# Editing a nanobody against an ArsR-type helix-turn-helix domain

The starting design is a 114-residue nanobody (VHH) modelled against an HTH arsR-type domain-containing protein from Alphaproteobacteria. All structures and binding outcomes here come from computation, and none is a measurement.

Target sequence: MQKLFKALASEPRRRILSYLAAEPLTVGEIADNFEMTLPSISRHLALLKEAGLVREQKRGQYVLYSLAKERLADQLYEFLAPFCPDAQRITDERGRKGGRSKARALN

Starting nanobody: QVQLVESGGGLVQVGGSLRLSCVVSGSLTNSDVMGWYRQAPGKRREMVADILYRGRTYYAGSVKGRFTISRDNAKKTSYLQMNNVKPEDTGVYYCRLDDDEEYWGQGTQVTVSS

Structure prediction before any mutation:
Amino acid sequence: MQKLFKALASEPRRRILSYLAAEPLTVGEIADNFEMTLPSISRHLALLKEAGLVREQKRGQYVLYSLAKERLADQLYEFLAPFCPDAQRITDERGRKGGRSKARALN
Amino acid sequence: QVQLVESGGGLVQVGGSLRLSCVVSGSLTNSDVMGWYRQAPGKRREMVADILYRGRTYYAGSVKGRFTISRDNAKKTSYLQMNNVKPEDTGVYYCRLDDDEEYWGQGTQVTVSS
């Protein structure tokens, strides 16, 4: 959770995430949307990867970065759970494909 | 359930052309990547071409200028146009869909005869 908020605190990193939300990109393609150097973009991507927000895939002679959508959603749901009365139902609905809805018969 | 079905493989003469198709049954997302990979006997599966939902393409160096990948999002289909084929293009060609998970077709054999 600490790494997530640290990663999101940076405007350049939030912009990188918004570009990756539209489609996967290479480092060069990300850099083309900024007035930052390639090493600076690479440093931001390393921090996003460490926070679990992006995936890095080697595809032949190039590397493709994409959002780790499932990880991001899981981390946000964990953070929101104390503030949402139905957080357990939301978590259960995300996991329903596994057939776990009956485990909630408590009363 | 996502399933990928390739078609269009077969025998082709050196210098000839062949078109492969891959139909996806299931849902697509705006961030998916469709691709074609190939495997020759005794070798690792290698990337041939990728195409993003919005049409951006990437090619292996060995096929650039000879192969063209395209996609029709309404038909959930990707195409690999293989022109000026060479003996080294022989192998099993696999369709790939990369989303949150990685999906592969069963493969279609392409054999280039001299």

Residues are numbered sequentially along each chain, without an antibody numbering scheme.

The nanobody sits across the target's strands and neighbouring loops. In CDR1, Ser31 hydrogen-bonds to target Lys69, and Val33 rests on target Pro24. In CDR2, Asp50 pairs with target Arg59, Leu52 covers target Glu23 and Pro24, and Arg56 forms salt bridges with target Glu23 and Glu29. Binder Met47, Asp50 and Tyr58 gather around target Tyr62. CDR3 reaches target Arg55, Gln57 and Arg59.

Each design is compared with the parent, meaning the best design so far. All edits are in the nanobody.

## Design 1

What does p.Ser31Asp + p.Asp50Ser + p.Arg96Leu, with an edit in each CDR, do to the parent?

Result: The combination is predicted to be deleterious. The design has no reliable pose, so its contacts are unknown. In the parent, Ser31 bonds to target Lys69, Asp50 engages target Arg59 and Tyr62, and Arg96 sits near the like charge of Arg59. Losing the Asp50 salt bridge may outweigh any relief of repulsion, but the edits cannot be separated.

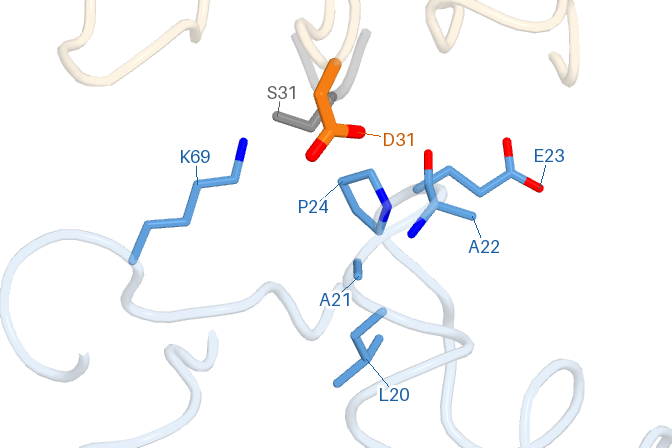
The p.Ser31Asp edit, laid onto the parent's pose near target Ala22 and Lys69, with the old side chain gray, the new one orange and target residues blue. Dashes in these pictures mark polar contacts in a single prediction; the text follows the consensus of the predictions, so the two can differ.

## Design 2

How does lengthening a CDR3 acid with p.Asp98Glu affect binding?

Result: Predicted affinity decreases, and the placement becomes uncertain. The parent's Asp98 hydrogen-bonds to target Gln57 and forms a salt bridge with target Arg59. Glutamate keeps the charge, so the extra methylene probably puts the carboxylate in a less useful spot.

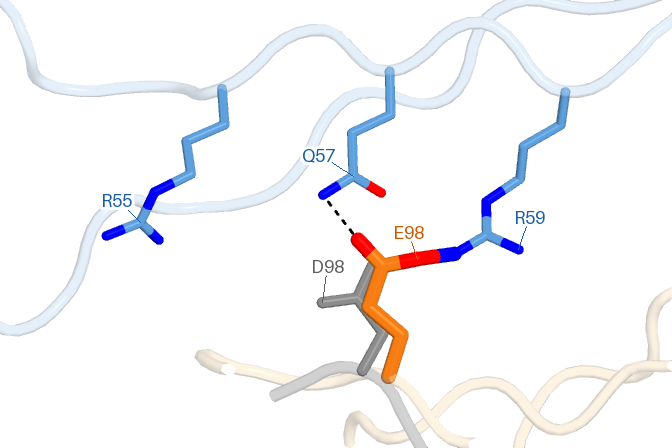
The p.Asp98Glu edit beside target Arg55, Gln57 and Arg59.

## Design 3

What follows from p.Thr29Ser + p.Leu52Phe + p.Arg56Lys, in CDR1 and CDR2?

Result: This design scores above the parent and replaces it. The pose shifts. Leu52 lay against target Glu23 and Pro24, whereas Phe52 lies against Pro24 and Leu64, a nonpolar patch that plausibly suits a broad ring. Lys56 keeps the salt bridge to target Glu29 but not the one to Glu23. Thr29 only grazed target Lys69, and Ser29 has no lasting contact. No single edit can take the credit.

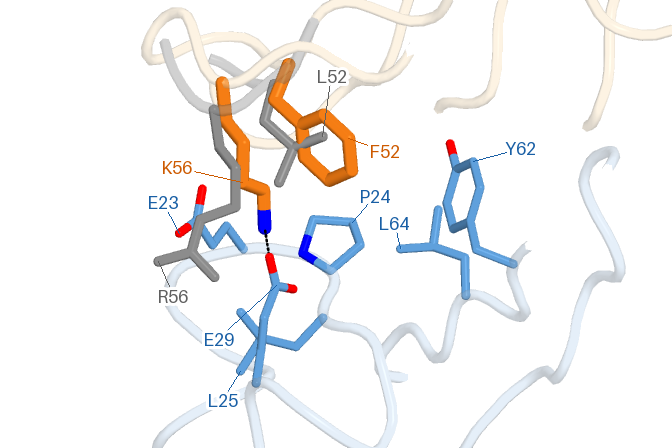
The p.Leu52Phe and p.Arg56Lys edits near target Glu23, Pro24, Glu29 and Leu64.

## Design 4

How does p.Phe52Ile + p.Asp98His, in CDR2 and CDR3, compare?

Result: It is expected to be a much weaker binder, with no dependable pose. Isoleucine is smaller than the ring that covers target Pro24 and Leu64, and histidine lacks the negative charge that pairs with target Arg59. Either change could be responsible.

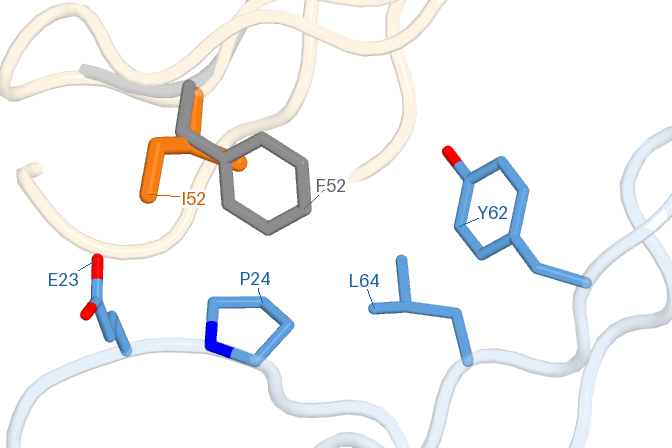
The p.Phe52Ile edit, laid onto the parent's pose near target Pro24 and Leu64.

## Design 5

Where does p.Phe52Val + p.Arg54Leu + p.Arg96Tyr leave the nanobody?

Result: It scores far below the parent and cannot be placed with confidence. Valine offers less surface to target Pro24 and Leu64, and leucine's side chain cannot replace the hydrogen bond from binder Arg54 to the backbone of target Ala22. Tyr96 removes a positive charge near target Arg59, but its own effect is hidden among the others.

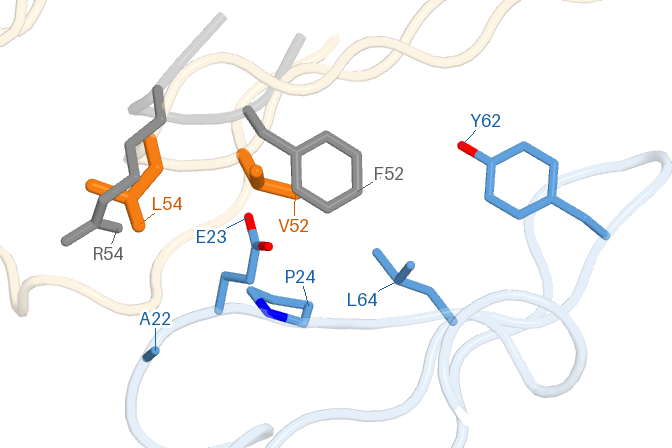
The p.Phe52Val and p.Arg54Leu edits near target Ala22, Pro24 and Leu64.

## Design 6

What happens when p.Tyr58Leu makes a CDR2 aromatic residue aliphatic?

Result: The edit is predicted to be strongly deleterious. The parent's Tyr58 hydrogen-bonds to target Glu29 and leans against target Tyr62. Leucine has neither hydroxyl nor ring, which may explain why no clear pose emerges.

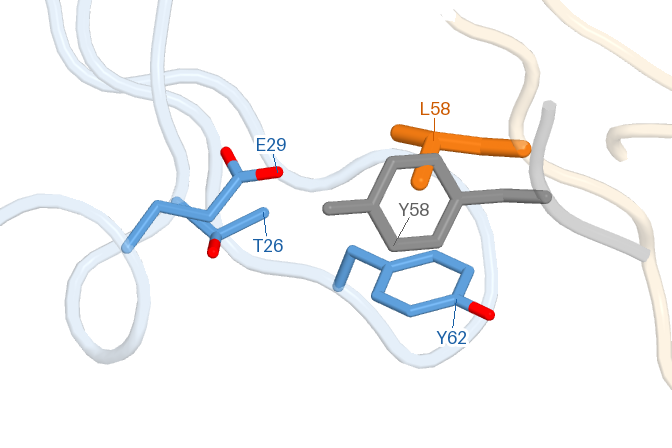
The p.Tyr58Leu edit beside target Thr26, Glu29 and Tyr62.

## Design 7

What is the effect of lengthening another CDR3 acid with p.Asp100Glu?

Result: It is predicted to be about neutral, and the parent stays. Like Asp100, Glu100 sits near the like charge of target Glu70. It gains a backbone hydrogen bond to target Arg55, while binder Asp50 loses its close packing against target Arg59. These changes may offset each other.

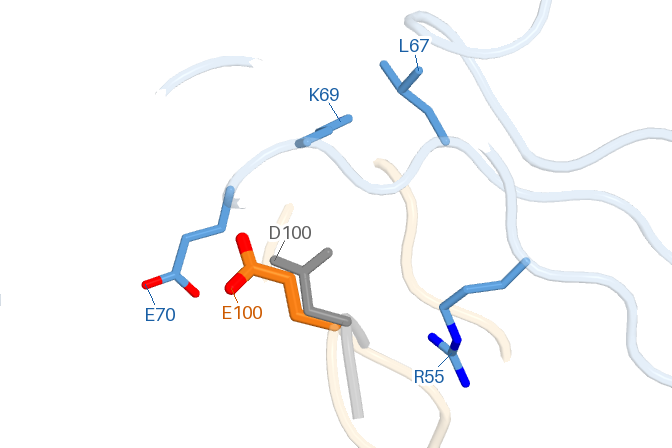
The p.Asp100Glu edit near target Arg55, Lys69 and Glu70.

## Design 8

How does the nanobody fare when p.Asp98Tyr puts a ring in CDR3?

Result: Predicted affinity decreases sharply, and the pose is unresolved. Tyrosine is bulky and cannot form the salt bridge that Asp98 makes with target Arg59. Together with the glutamate result, this suggests that both size and charge matter beside target Gln57.

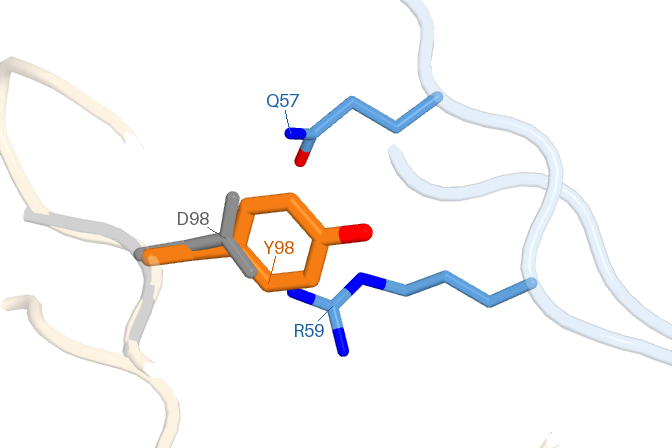
The p.Asp98Tyr edit, laid onto the parent's pose beside target Gln57 and Arg59.

## Design 9

What comes of p.Phe52Met + p.Tyr58Met + p.Asp100Tyr, spanning CDR2 and CDR3?

Result: The design scores below the parent and has no trustworthy pose. Flexible methionines replace the rings that meet target Pro24, Leu64 and Tyr62, and the hydroxyl that bonds to target Glu29 is gone. If removing the acid near target Glu70 helps, it is not enough to compensate.

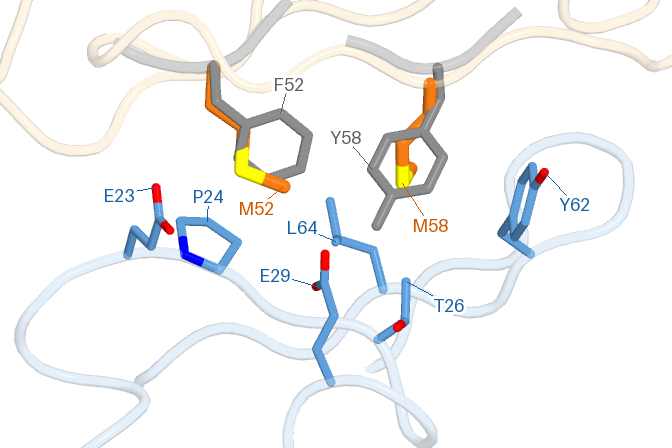
The p.Phe52Met and p.Tyr58Met edits near target Pro24, Glu29, Tyr62 and Leu64.

## Design 10

How does p.Asp98Glu behave now that the parent carries the edits of design 3?

Result: It is expected to be a far weaker binder, again without a settled pose. The parent's Asp98 still engages target Gln57 and Arg59. A loss in both backgrounds supports the inference that this site needs the shorter acid.

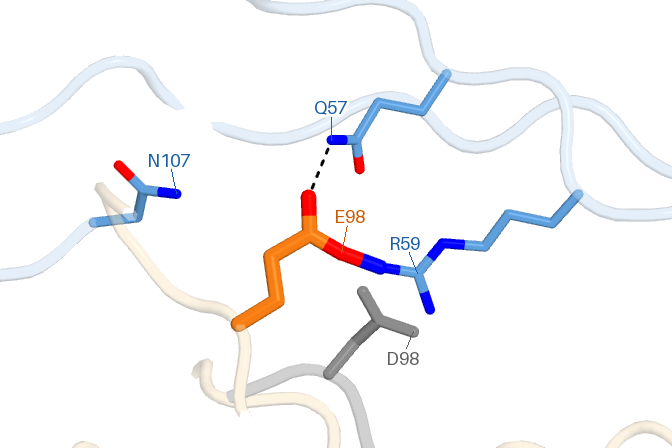
The p.Asp98Glu edit with target Gln57, Arg59 and Asn107.

## Design 11

What does removing a CDR3 charge with p.Glu101Gln do?

Result: The edit is predicted to be beneficial and is carried forward. Glu101 and Gln101 both merely brush target Arg55, so direct contacts do not explain the gain. Binder Asp100 acquires a hydrogen bond to the backbone of target Lys69, which suggests that this acidic loop may settle better with less charge.

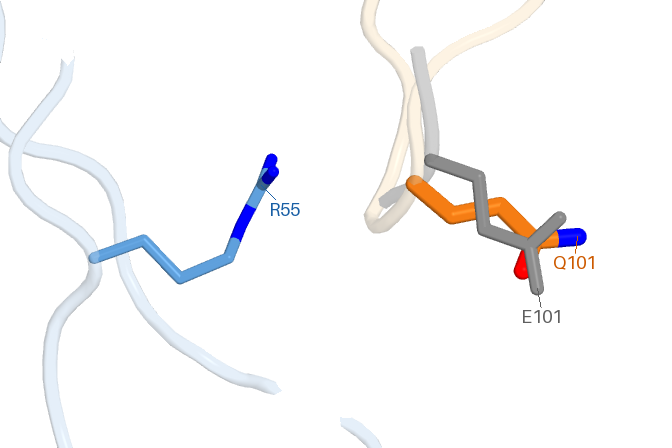
The p.Glu101Gln edit near target Arg55.

## Design 12

How does p.Ser31Thr + p.Arg96Tyr, in CDR1 and CDR3, change the prediction?

Result: Predicted affinity increases, and this becomes the parent. Thr31 keeps serine's hydrogen bond to target Lys69 and adds contact with target Ala22, plausibly through its methyl group. Arg96 pressed a like charge against target Arg59, whereas Tyr96 stays in contact and hydrogen-bonds to it. Binder Ser29, Asp99 and Asp100 also gain a hydrogen bond, a salt bridge and packing, respectively, with Lys69.

Either edit may contribute. The gain also suggests that the loss in design 5, which included Tyr96, came from its other edits.

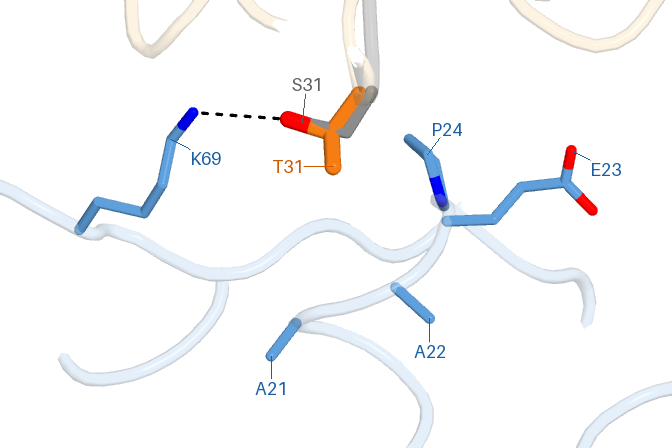
The p.Ser31Thr edit near target Ala22 and Lys69.

## Design 13

What happens when p.Tyr58Gly removes a CDR2 side chain?

Result: The design scores far below the parent, with no convincing placement. Glycine offers no side chain to target Glu29 or Tyr62 and may also loosen the backbone. Since leucine is costly here too, nonpolar bulk alone seems unable to replace tyrosine.

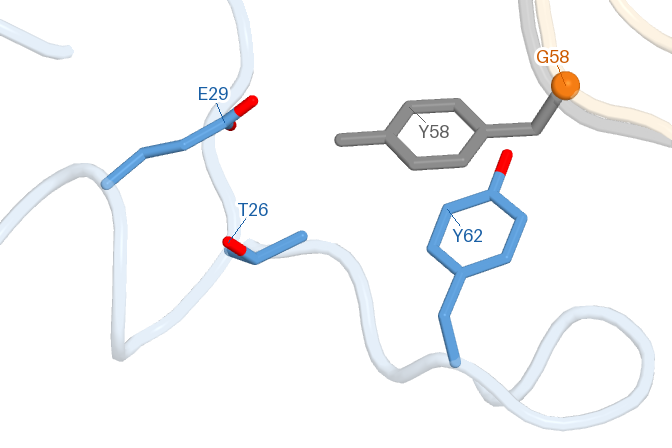
The p.Tyr58Gly edit, laid onto the parent's pose near target Glu29 and Tyr62.

## Design 14

How does exchanging a CDR3 ring for an acid, p.Tyr96Glu, turn out?

Result: The design is expected to be a stronger binder and becomes the parent. Glu96 forms a salt bridge with target Arg59 in place of tyrosine's hydrogen bond and packing. Binder Asp98 gives up its own bridge to Arg59, and framework Met47 gains contact with target Gly60. Position 96 has moved from positive to neutral to negative, consistent with a preference for a charge that complements Arg59.

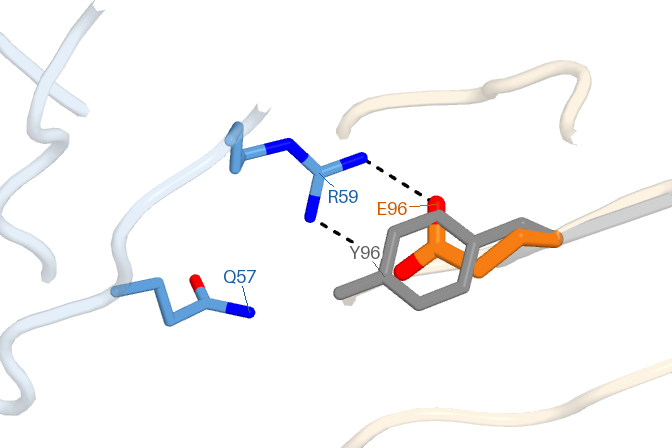
The p.Tyr96Glu edit beside target Gln57 and Arg59.

## Design 15

What does a small polar residue in CDR2, p.Phe52Ser, bring?

Result: The edit is predicted to be strongly deleterious, and the pose is unreliable. In this parent, Phe52 spans target Glu23, Pro24 and Leu64, a surface that serine is probably too small to cover. Because the edit comes alone, it shows that position 52 itself matters.

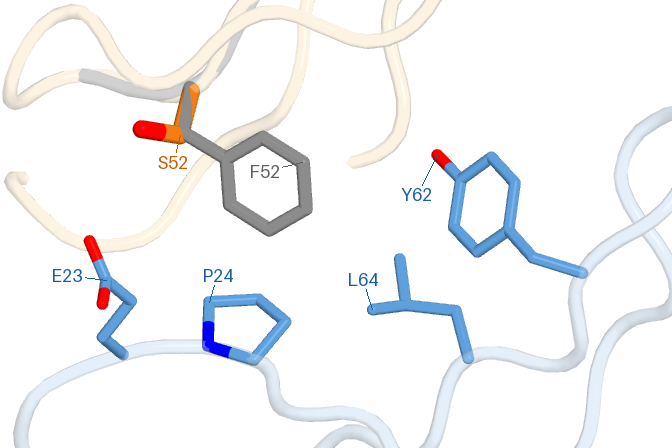
The p.Phe52Ser edit, laid onto the parent's pose near target Glu23, Pro24 and Leu64.

## Design 16

What is the outcome of placing a long basic side chain in CDR1 with p.Thr31Arg?

Result: Predicted affinity decreases. Arg31 lies along target Ala21, Ala22 and Glu23 and bonds to the Ala21 backbone, but it replaces threonine's hydrogen bond to target Lys69 with a nearby like charge. Binder Ser29 also loses Lys69, and binder Phe52 and Lys56 lose their contacts with Glu23. Repulsion and crowding appear to outweigh the new contacts.

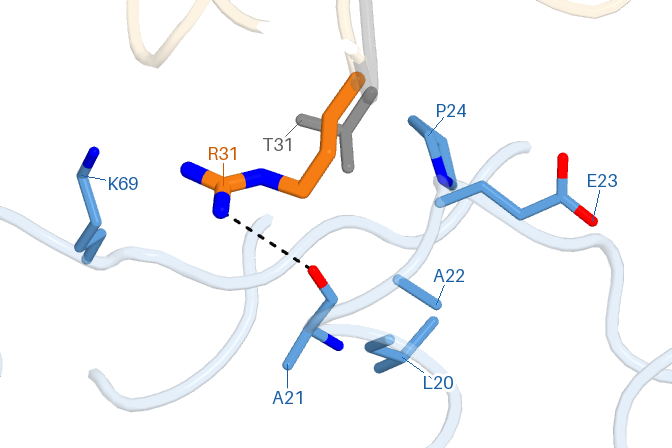
The p.Thr31Arg edit near target Ala21, Ala22, Glu23 and Lys69.

## Design 17

How does p.Phe52Gln + p.Asp99Leu, in CDR2 and CDR3, compare with the parent?

Result: It scores far below the parent. Gln52 touches target Pro24 and bonds to its backbone, but lacks the ring's contacts with Glu23 and Leu64. Leu99 has a backbone hydrogen bond to target Arg55 but loses aspartate's salt bridge to Lys69.

Elsewhere, binder Asn30 replaces Ser29 in bonding to Lys69 and Asp50 gains packing with target Arg59, while Met47 leaves target Gly60 and Lys56 leaves Glu23. The lost nonpolar contact and salt bridges probably matter, though the blame cannot be divided between the edits.

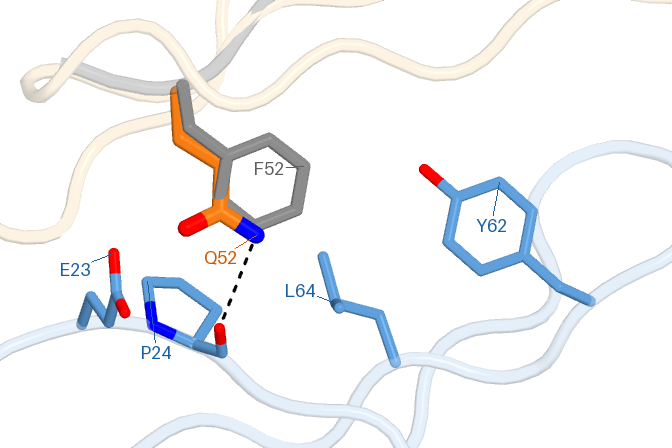
The p.Phe52Gln edit near target Glu23, Pro24 and Leu64.

## The best design

Design 14 is the best overall. It scores far above the start and has a confidently predicted interface. Relative to the start, it carries p.Thr29Ser + p.Ser31Thr + p.Leu52Phe + p.Arg56Lys + p.Arg96Glu + p.Glu101Gln.

Final nanobody: QVQLVESGGGLVQVGGSLRLSCVVSGSLSNTDVMGWYRQAPGKRREMVADIFYRGKTYYAGSVKGRFTISRDNAKKTSYLQMNNVKPEDTGVYYCELDDDQEYWGQGTQVTVSS

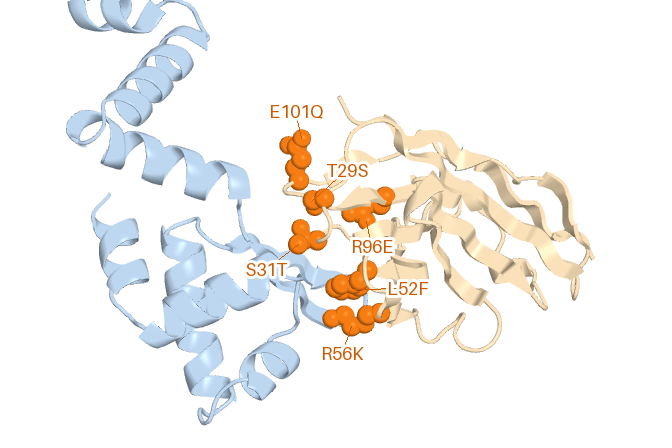
The whole final complex, with the target pale blue, the binder pale orange and side chains that differ from the start as orange spheres.

## What this target wants from a binder

The predictions favor acids facing the target's basic strand residues. In the best design, binder Asp50 and Glu96 pair with target Arg59, while Asp98 pairs with Arg55 and bonds to Gln57. More acid is not always favored: glutamine scores above glutamate at peripheral position 101.

They also favor aromatic rings in CDR2, with Phe52 over target Pro24 and Leu64, and Tyr58 against target Tyr62 and bonded to Glu29. Nearby, basic Lys56 complements target Glu23 and Glu29. Around target Lys69, the favored arrangement has small hydroxyl side chains at binder positions 29 and 31 and an acid at 99, although their separate contributions are uncertain.

The predictions argue against a positive charge at binder position 31 or 96, a longer or bulkier replacement for Asp98, and giving up the ring at 52 or 58.